A binder for this site on the Peptidase M15A C-terminal domain-containing protein from Deltaproteobacteria bacterium has a mixed surface to cover. Aromatic and aliphatic side chains lie among charged ones, next to an exposed strand edge, so burying the oily groups risks leaving polar neighbors without partners. All structures and outcomes here are model predictions, with no experimental check.

Target sequence: MVNWKYVKYFKPEEFDDPLYPGSGRLIDGVLLYMLVRLREETGWPIRPHHEVGGCVDVDGSHGHAENSYHLLENGAMAVDFHFITTASFREQFYAVCNAGFPGIGVYQDWAHPGFHVDRRPKNRTQIWKRENGKYIYILR

Starting design, a 91-residue minibinder: MSLSKEELKEKISELSKEQKEELKELAEVFLRSNGNFSPDLFAALVAAIVVNKQSFDEFLASNEIDEEAVEELKGLSAEEIAEIIVEVLSE

Co-folded model of the target and the binder:
Amino acid sequence: MVNWKYVKYFKPEEFDDPLYPGSGRLIDGVLLYMLVRLREETGWPIRPHHEVGGCVDVDGSHGHAENSYHLLENGAMAVDFHFITTASFREQFYAVCNAGFPGIGVYQDWAHPGFHVDRRPKNRTQIWKRENGKYIYILR
Amino acid sequence: MSLSKEELKEKISELSKEQKEELKELAEVFLRSNGNFSPDLFAALVAAIVVNKQSFDEFLASNEIDEEAVEELKGLSAEEIAEIIVEVLSE
Repeated sequence: MVNWKYVKYFKPEEFDDPLYPGSGRLIDGVLLYMLVRLREETGWPIRPHHEVGGCVDVDGSHGHAENSYHLLENGAMAVDFHFITTASFREQFYAVCNAGFPGIGVYQDWAHPGFHVDRRPKNRTQIWKRENGKYIYILR
Repeated sequence: MSLSKEELKEKISELSKEQKEELKELAEVFLRSNGNFSPDLFAALVAAIVVNKQSFDEFLASNEIDEEAVEELKGLSAEEIAEIIVEVLSE
């Protein structure tokens, strides 16, 4: 359970499922802590994509697969976001790799190029992109 | 077979100024990662720059890691590679 009183840089509303105001409070606390550290270490503001269902997904209404870590039933352990920065996308990618997320999706084709990060229970970092609706793994 | 430390230094010295700056940035990030940055990913990124002379965009556009290029670095640990890069590119 996140104690939002002590959370830097983020408010719970930034992670809300758009259909369920207040649901962002249920985001995984370890994931949130990793985002706080990423924000602090880079100095780059982070914009979660909550308005399109890219953070907490309460009931699966936002196009996520049944095993998605965005789903509340799977722990709400994923966030889609972009940085507000003049740093190159390469620099952003290296910073995300350095943050230690076990799951990293790389999305240069979003309106705001950015990343999916999650805490999937894997021993190795998995990194992917998506082309034409298919996942292509850069690292399995 | 895999590159020696001296062969890696030679390949690094052949890079453009821009590639050297990219490579140094990558190595510095890896070294301060405290284990968070995957060694396998680091090796793949170094191989893309040093062996294949790929830009970052070309690396991301590839459908798979170039295993032959990565194999050239196999004789060195990721930490050794990063330390060599910083040593060569810091003067």

The binder's second, third and fourth helices face the target's helix around F93 and Y94, and the loop after the fourth reaches the target's strands near K129 and I138. Each design is made from the running best and compared with it, beginning with the starting design.

## Design 1: E22M, F37M, D40N, L41G

With E22M, F37M, D40N and L41G together, the design is expected to be a much weaker binder. The model cannot place it reliably, so only the original contacts are known. Binder E22 hydrogen-bonds to target Y94 and binder D40 pairs with target R124, while binder F37 and L41 cover target C97, with L41 also reaching I127 and L139. Polar and hydrophobic contacts are disturbed at once, and no single replacement can be blamed.

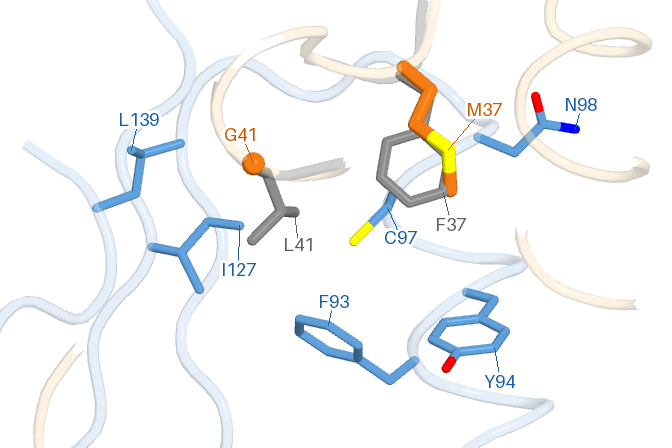
L41G and F37M laid onto the earlier pose near target C97, I127 and L139, with old side chains gray, new ones orange and target residues blue. In every panel, a dashed line is a polar contact in that particular model; the text counts only contacts that most of the models share.

## Design 2: F56M

The calculation disfavors F56M, in the binder's fourth helix. The phenylalanine lies against target F89, R90 and F93, whereas methionine keeps R90 and turns to Y94. Binder L60 gains target F93 but loses Q108 and its backbone hydrogen bond to K129. A flexible chain seems a poor substitute for a flat ring here.

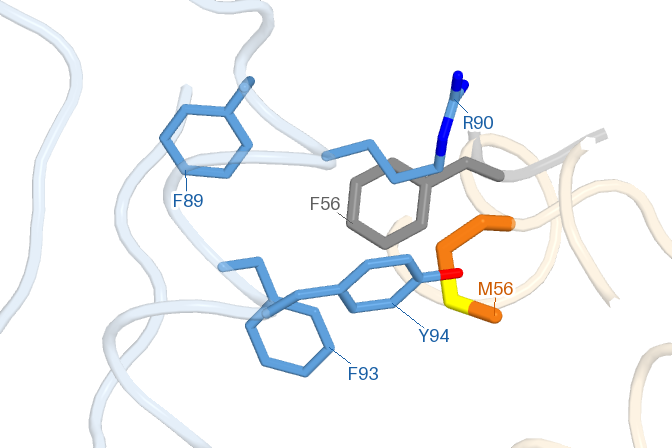
F56M with target F89, R90, F93 and Y94.

## Design 3: F56Q

F56Q is expected to give a weaker binder. Glutamine also leaves target F89 and F93 for a place beside R90 and Y94, and binder L60 again trades target Q108 for F93. The amide hydrogen-bonds to Y94, but this apparently does not repay the lost aromatic contact.

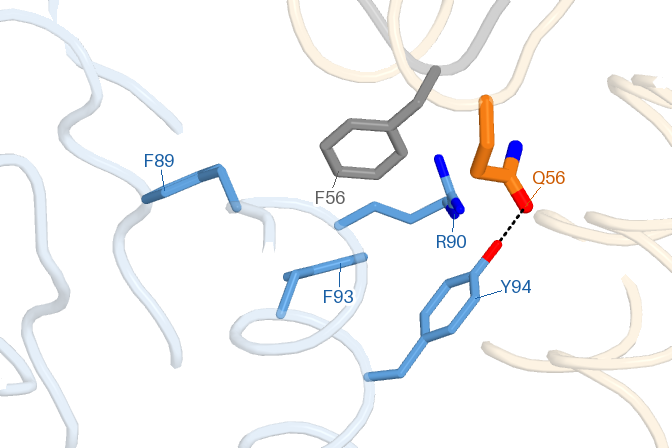
F56Q among target F89, R90, F93 and Y94.

## Design 4: N36R

N36R, in the loop between the binder's second and third helices, is strongly favored by the calculation and becomes the running best. Asparagine only grazes target residues 97 to 100. Arginine reaches a salt bridge with target E41, hydrogen-bonds to the N98 backbone and lies along R37 and A99. These gains appear to outweigh the nearby positive charge of target R37. Elsewhere, binder I65 gains a main-chain hydrogen bond with target I138.

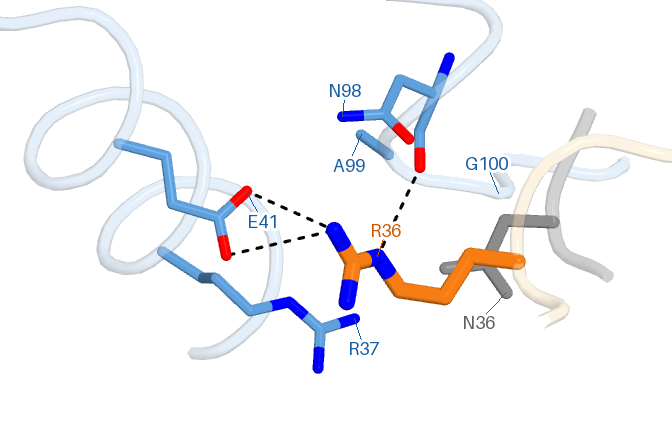
N36R with target R37, E41, N98, A99 and G100.

## Design 5: E25I

Placing E25I in the binder's second helix is expected to weaken binding. Glutamate forms a salt bridge with target R90 and rests against Y94, though it sits near the like charge of E91. Isoleucine hardly reaches any of them, suggesting that the salt bridge and ring contact are worth more than relief from repulsion.

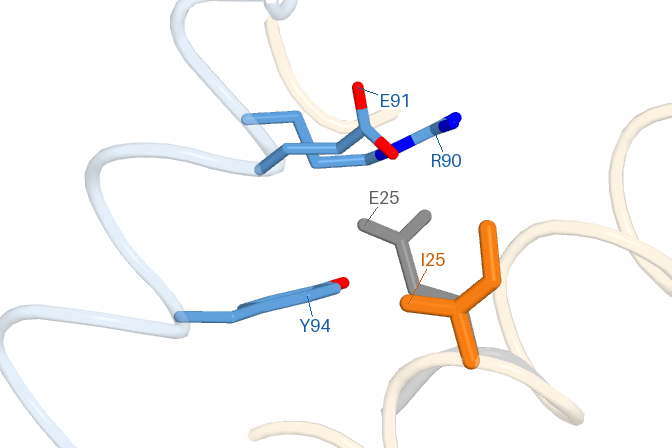
E25I beside target R90, E91 and Y94.

## Design 6: E22N, E25K, F37H, E64L

The combination of E22N, E25K, F37H and E64L is heavily disfavored by the calculation. No dependable bound arrangement emerges. In the running best, binder E22 and E25 engage target R90 and Y94, binder F37 covers target C97 and N98, and binder E64 is peripheral. Lysine in place of R90's acidic partner is a plausible liability, but its share cannot be separated.

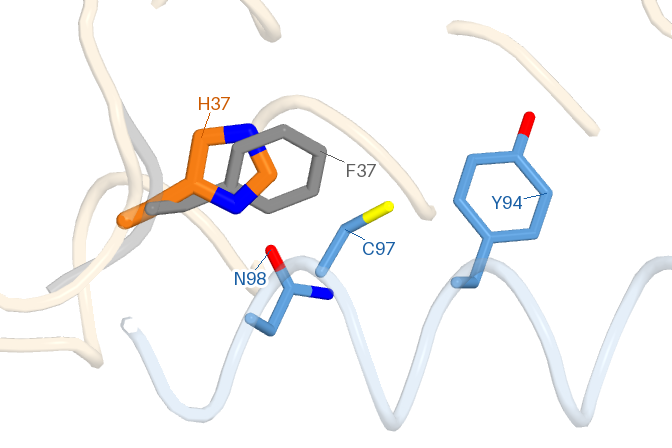
F37H near target Y94, C97 and N98.

## Design 7: F56R

With F56R, the design is expected to be a far weaker binder, and the model settles on no convincing complex. The replacement would put a positive charge where the ring meets target F89, F93 and the already positive R90. Repulsion and the cost of burying a charge are both likely explanations.

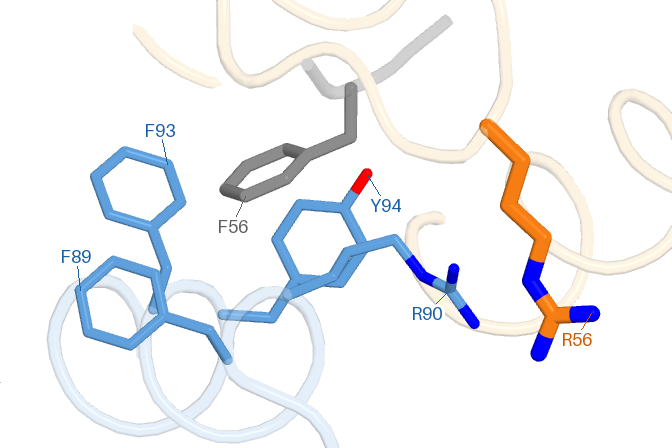
F56R laid onto the earlier pose, with target F89, R90, F93 and Y94.

## Design 8: R36M

R36M is disfavored by a wide margin in the calculation. Methionine touches target A99 and G100, but cannot make arginine's salt bridge to E41 or its hydrogen bond to the N98 backbone. Taken with the original asparagine, this suggests that the position needs both reach and a charged, hydrogen-bonding tip.

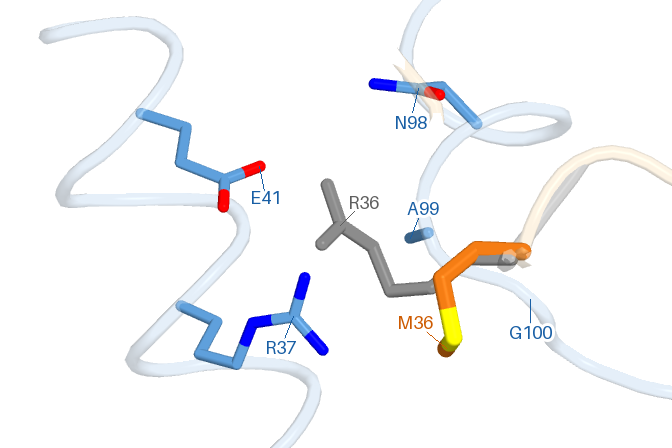
R36M with target R37, E41, N98, A99 and G100.

## Design 9: N63V

A weaker binder is expected from N63V, in the loop after the binder's fourth helix. Both residues only skim the target near I136 and Y137. However, binder L60 loses target V106, and binder I65 loses its main-chain bond to target I138. Branched valine may change how the loop sits against the strand.

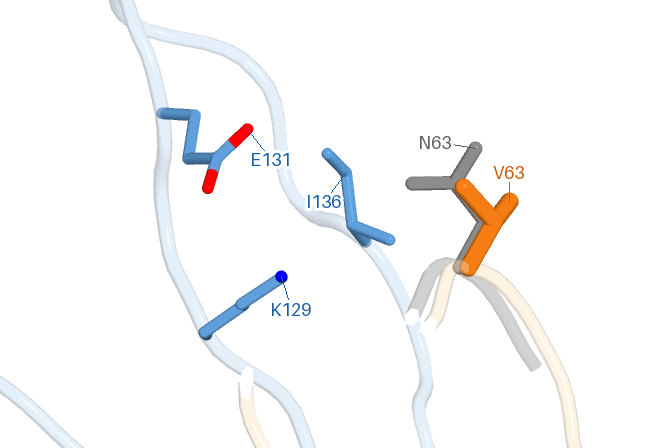
N63V near target K129, E131 and I136.

## Design 10: F56Y

The calculation strongly disfavors F56Y. Tyrosine retains target R90 and F93, but both it and binder L60 lose contact with target F89. The only addition is a hydroxyl, which suggests that this spot has little room for extra length or a polar tip.

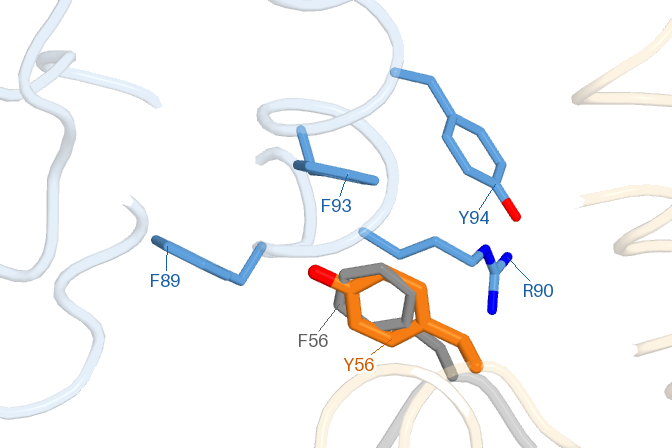
F56Y with target F89, R90, F93 and Y94.

## Design 11: V29T, F37M, L45I, N63G

V29T, F37M, L45I and N63G together are expected to make a much weaker binder. Binder T29 keeps target Y94 and N98, but M37 lets go of N98, I45 draws back from F93, and G63 remains marginal. Binder F56 shifts from target F89 toward Y94, R36 loses target A99, and S62 loses its backbone bond to target K129. The loosening is widespread and cannot be assigned to one replacement.

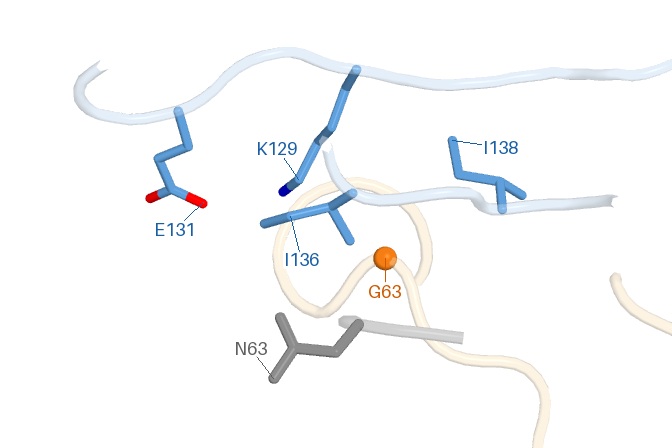
N63G near target K129, E131, I136 and I138.

## Design 12: F56W

F56W is also strongly disfavored by the calculation. Tryptophan meets the same target residues as phenylalanine, F89, R90 and F93, but binder L60 loses target F89 and V106, and I65 loses its main-chain bond to target I138. The larger ring probably displaces its neighbors, so aromatic character alone appears insufficient.

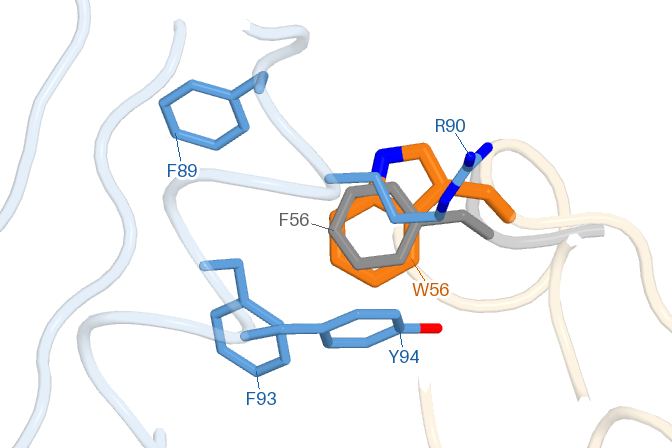
F56W among target F89, R90, F93 and Y94.

## Design 13: E64L

On its own, the loop replacement E64L is expected to yield a weaker binder. Glutamate just brushes target Y137 and I138, and leucine finds no lasting contact. As with N63V, the L60 contact with target V106 and the I65 bond to target I138 disappear, hinting at an indirect effect on the binder's loop.

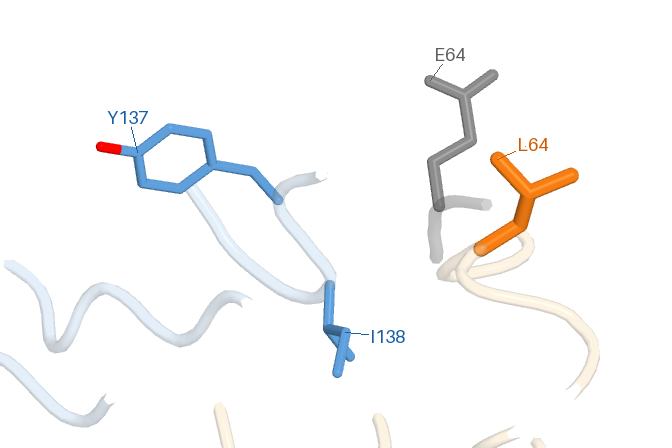
E64L beside target Y137 and I138.

## Design 14: L41F, F56L, E64H, E67D

Combining L41F, F56L, E64H and E67D is sharply disfavored by the calculation. The binder's position on the target becomes uncertain. In the running best, binder L41 fits among target C97, T125, I127 and L139, and F56 meets F89, R90 and F93, while binder E64 and E67 make little or no contact. Reshaping both hydrophobic residues is the likelier cause, though nothing here isolates it.

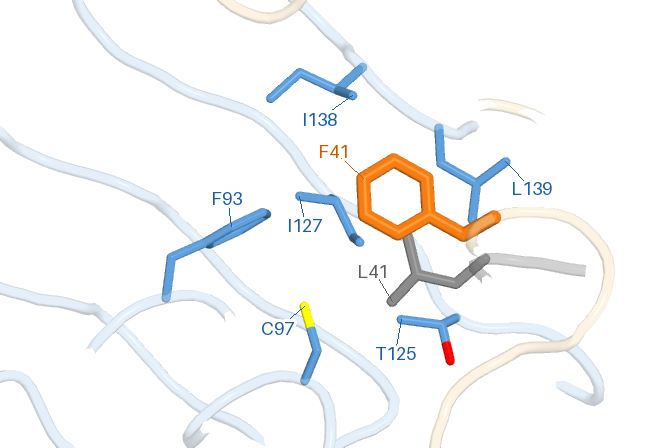
L41F with target F93, C97, T125, I127, I138 and L139.

## Design 15: L41N

L41N, in the binder's third helix, is expected to be a weaker binder than the running best. Asparagine keeps target T125 and L139 and hydrogen-bonds to the T125 backbone, but gives up C97 and I127. Binder I65 also loses its main-chain bond to target I138. As with F56Q, a new hydrogen bond seems not to compensate for lost nonpolar contact.

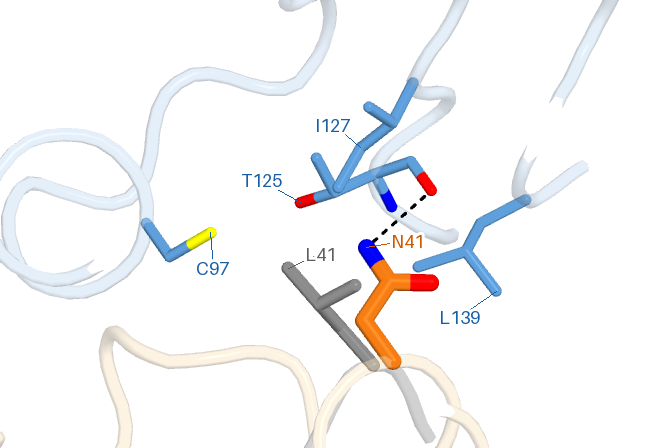
L41N with target C97, T125, I127 and L139.

## Design 16: S38D

The calculation favors S38D, which joins N36R in the running best. Serine, in the same binder loop, scarcely reaches target T125. Aspartate hydrogen-bonds to both the side chain and backbone of T125 and lies against R124. A short carboxylate is a good acceptor for those groups, and the positive charge nearby may help.

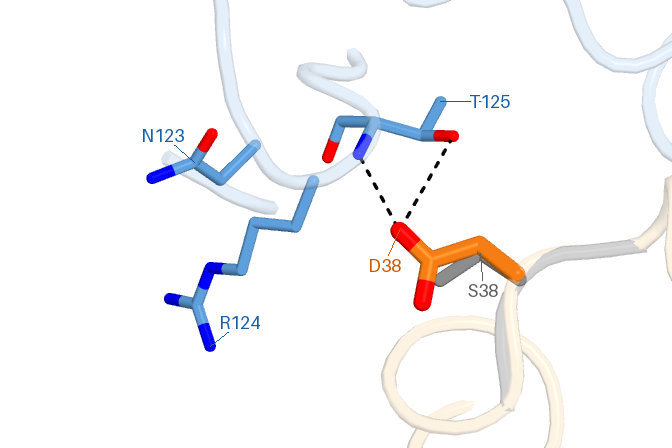
S38D beside target N123, R124 and T125.

## Design 17: S13K

S13K leaves predicted binding essentially unchanged and is not carried forward. The position lies in the binder's first helix, where neither serine nor lysine makes a persistent contact with the target.

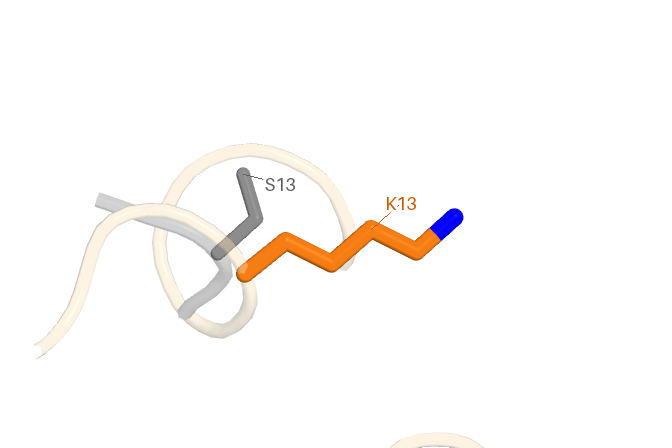
S13K, with no target residue close enough to be drawn.

## Design 18: F37M

Made alone, F37M is disfavored by the calculation. In this binder loop position, phenylalanine covers target C97 and N98, while methionine retains only C97. Neighboring binder R36 loses target A99 as well. In these surroundings, the ring may help hold the loop against the end of the target's helix.

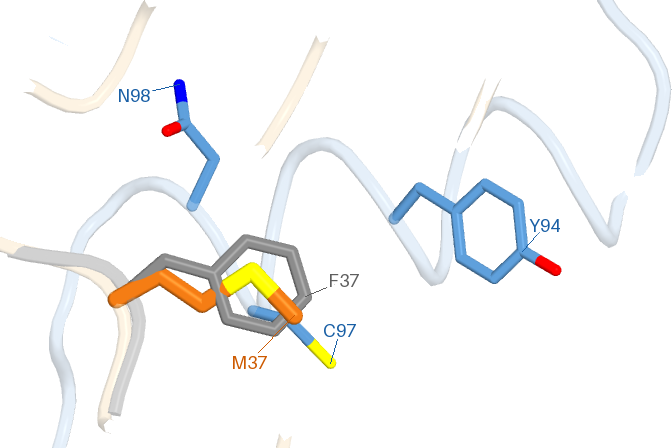
F37M near target Y94, C97 and N98.

## Design 19: F37M, I49F, E64K, I65V

With F37M, I49F, E64K and I65V, the design is expected to be a stronger binder, and all four enter the running best. This time binder M37 keeps both target C97 and N98. Binder F49 and K64 stay as marginal as their predecessors, and V65 preserves the contacts with target I138 and L139, including the main-chain bond.

Elsewhere, binder E22 gains a backbone hydrogen bond to target Y94 and F56 gains contact with that residue, while D38 loses target R124 and L60 loses Q108. These shifts do not clearly explain the gain, and no replacement can take the credit. F37M was disfavored alone, so its effect may depend on its companions, or they may simply outweigh it.

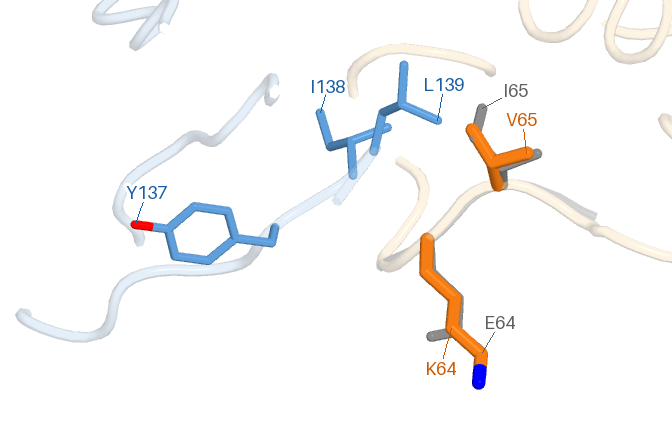
I65V and E64K beside target Y137, I138 and L139.

## What the target wants

The best design overall carries N36R, F37M, S38D, I49F, E64K and I65V. It is expected to be a much stronger binder than the starting design, and its interface is modelled with confidence.

Final sequence: MSLSKEELKEKISELSKEQKEELKELAEVFLRSNGRMDPDLFAALVAAFVVNKQSFDEFLASNKVDEEAVEELKGLSAEEIAEIIVEVLSE

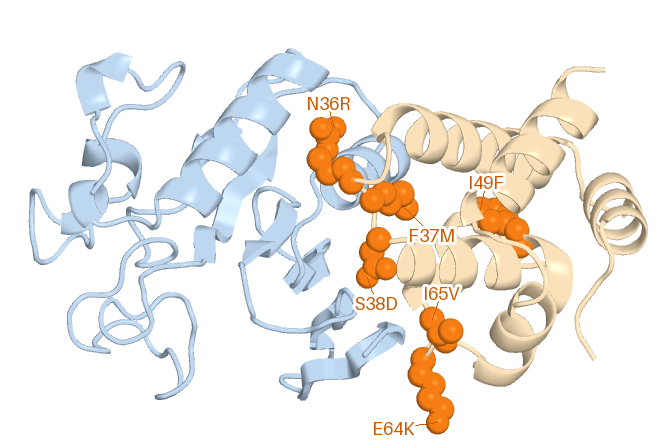
The whole final complex, with the target pale blue, the binder pale orange and side chains that differ from the start as orange spheres.

The predictions favor a closely fitted hydrophobic center. Binder position 56 prefers phenylalanine, against target F93 and the stem of R90, over every alternative tried. Position 41 prefers leucine to asparagine among target C97, I127 and L139. Binder L26, V29, L45 and L60 complete this surface, although none was replaced alone. Position 37 covers target C97 and N98 with phenylalanine or, in the final combination, methionine.

Around that center, the predictions favor polar side chains with specific partners: arginine at binder position 36 for target E41 and the N98 backbone, aspartate at 38 for target T125, and glutamate at 25 for target R90, which binder E22 also engages. Binder residues 60 to 62 offer backbone hydrogen bonds to target K129, and residue 65 pairs with the I138 main chain, a bond missing from several disfavored designs.

The calculations argue against extra bulk, charge or polarity at binder position 56, and against trading nonpolar contact for an isolated hydrogen bond. They also disfavor the hydrophobic replacements tried at 25, 36, 63 and 64, even though the last two positions have little direct contact with the target.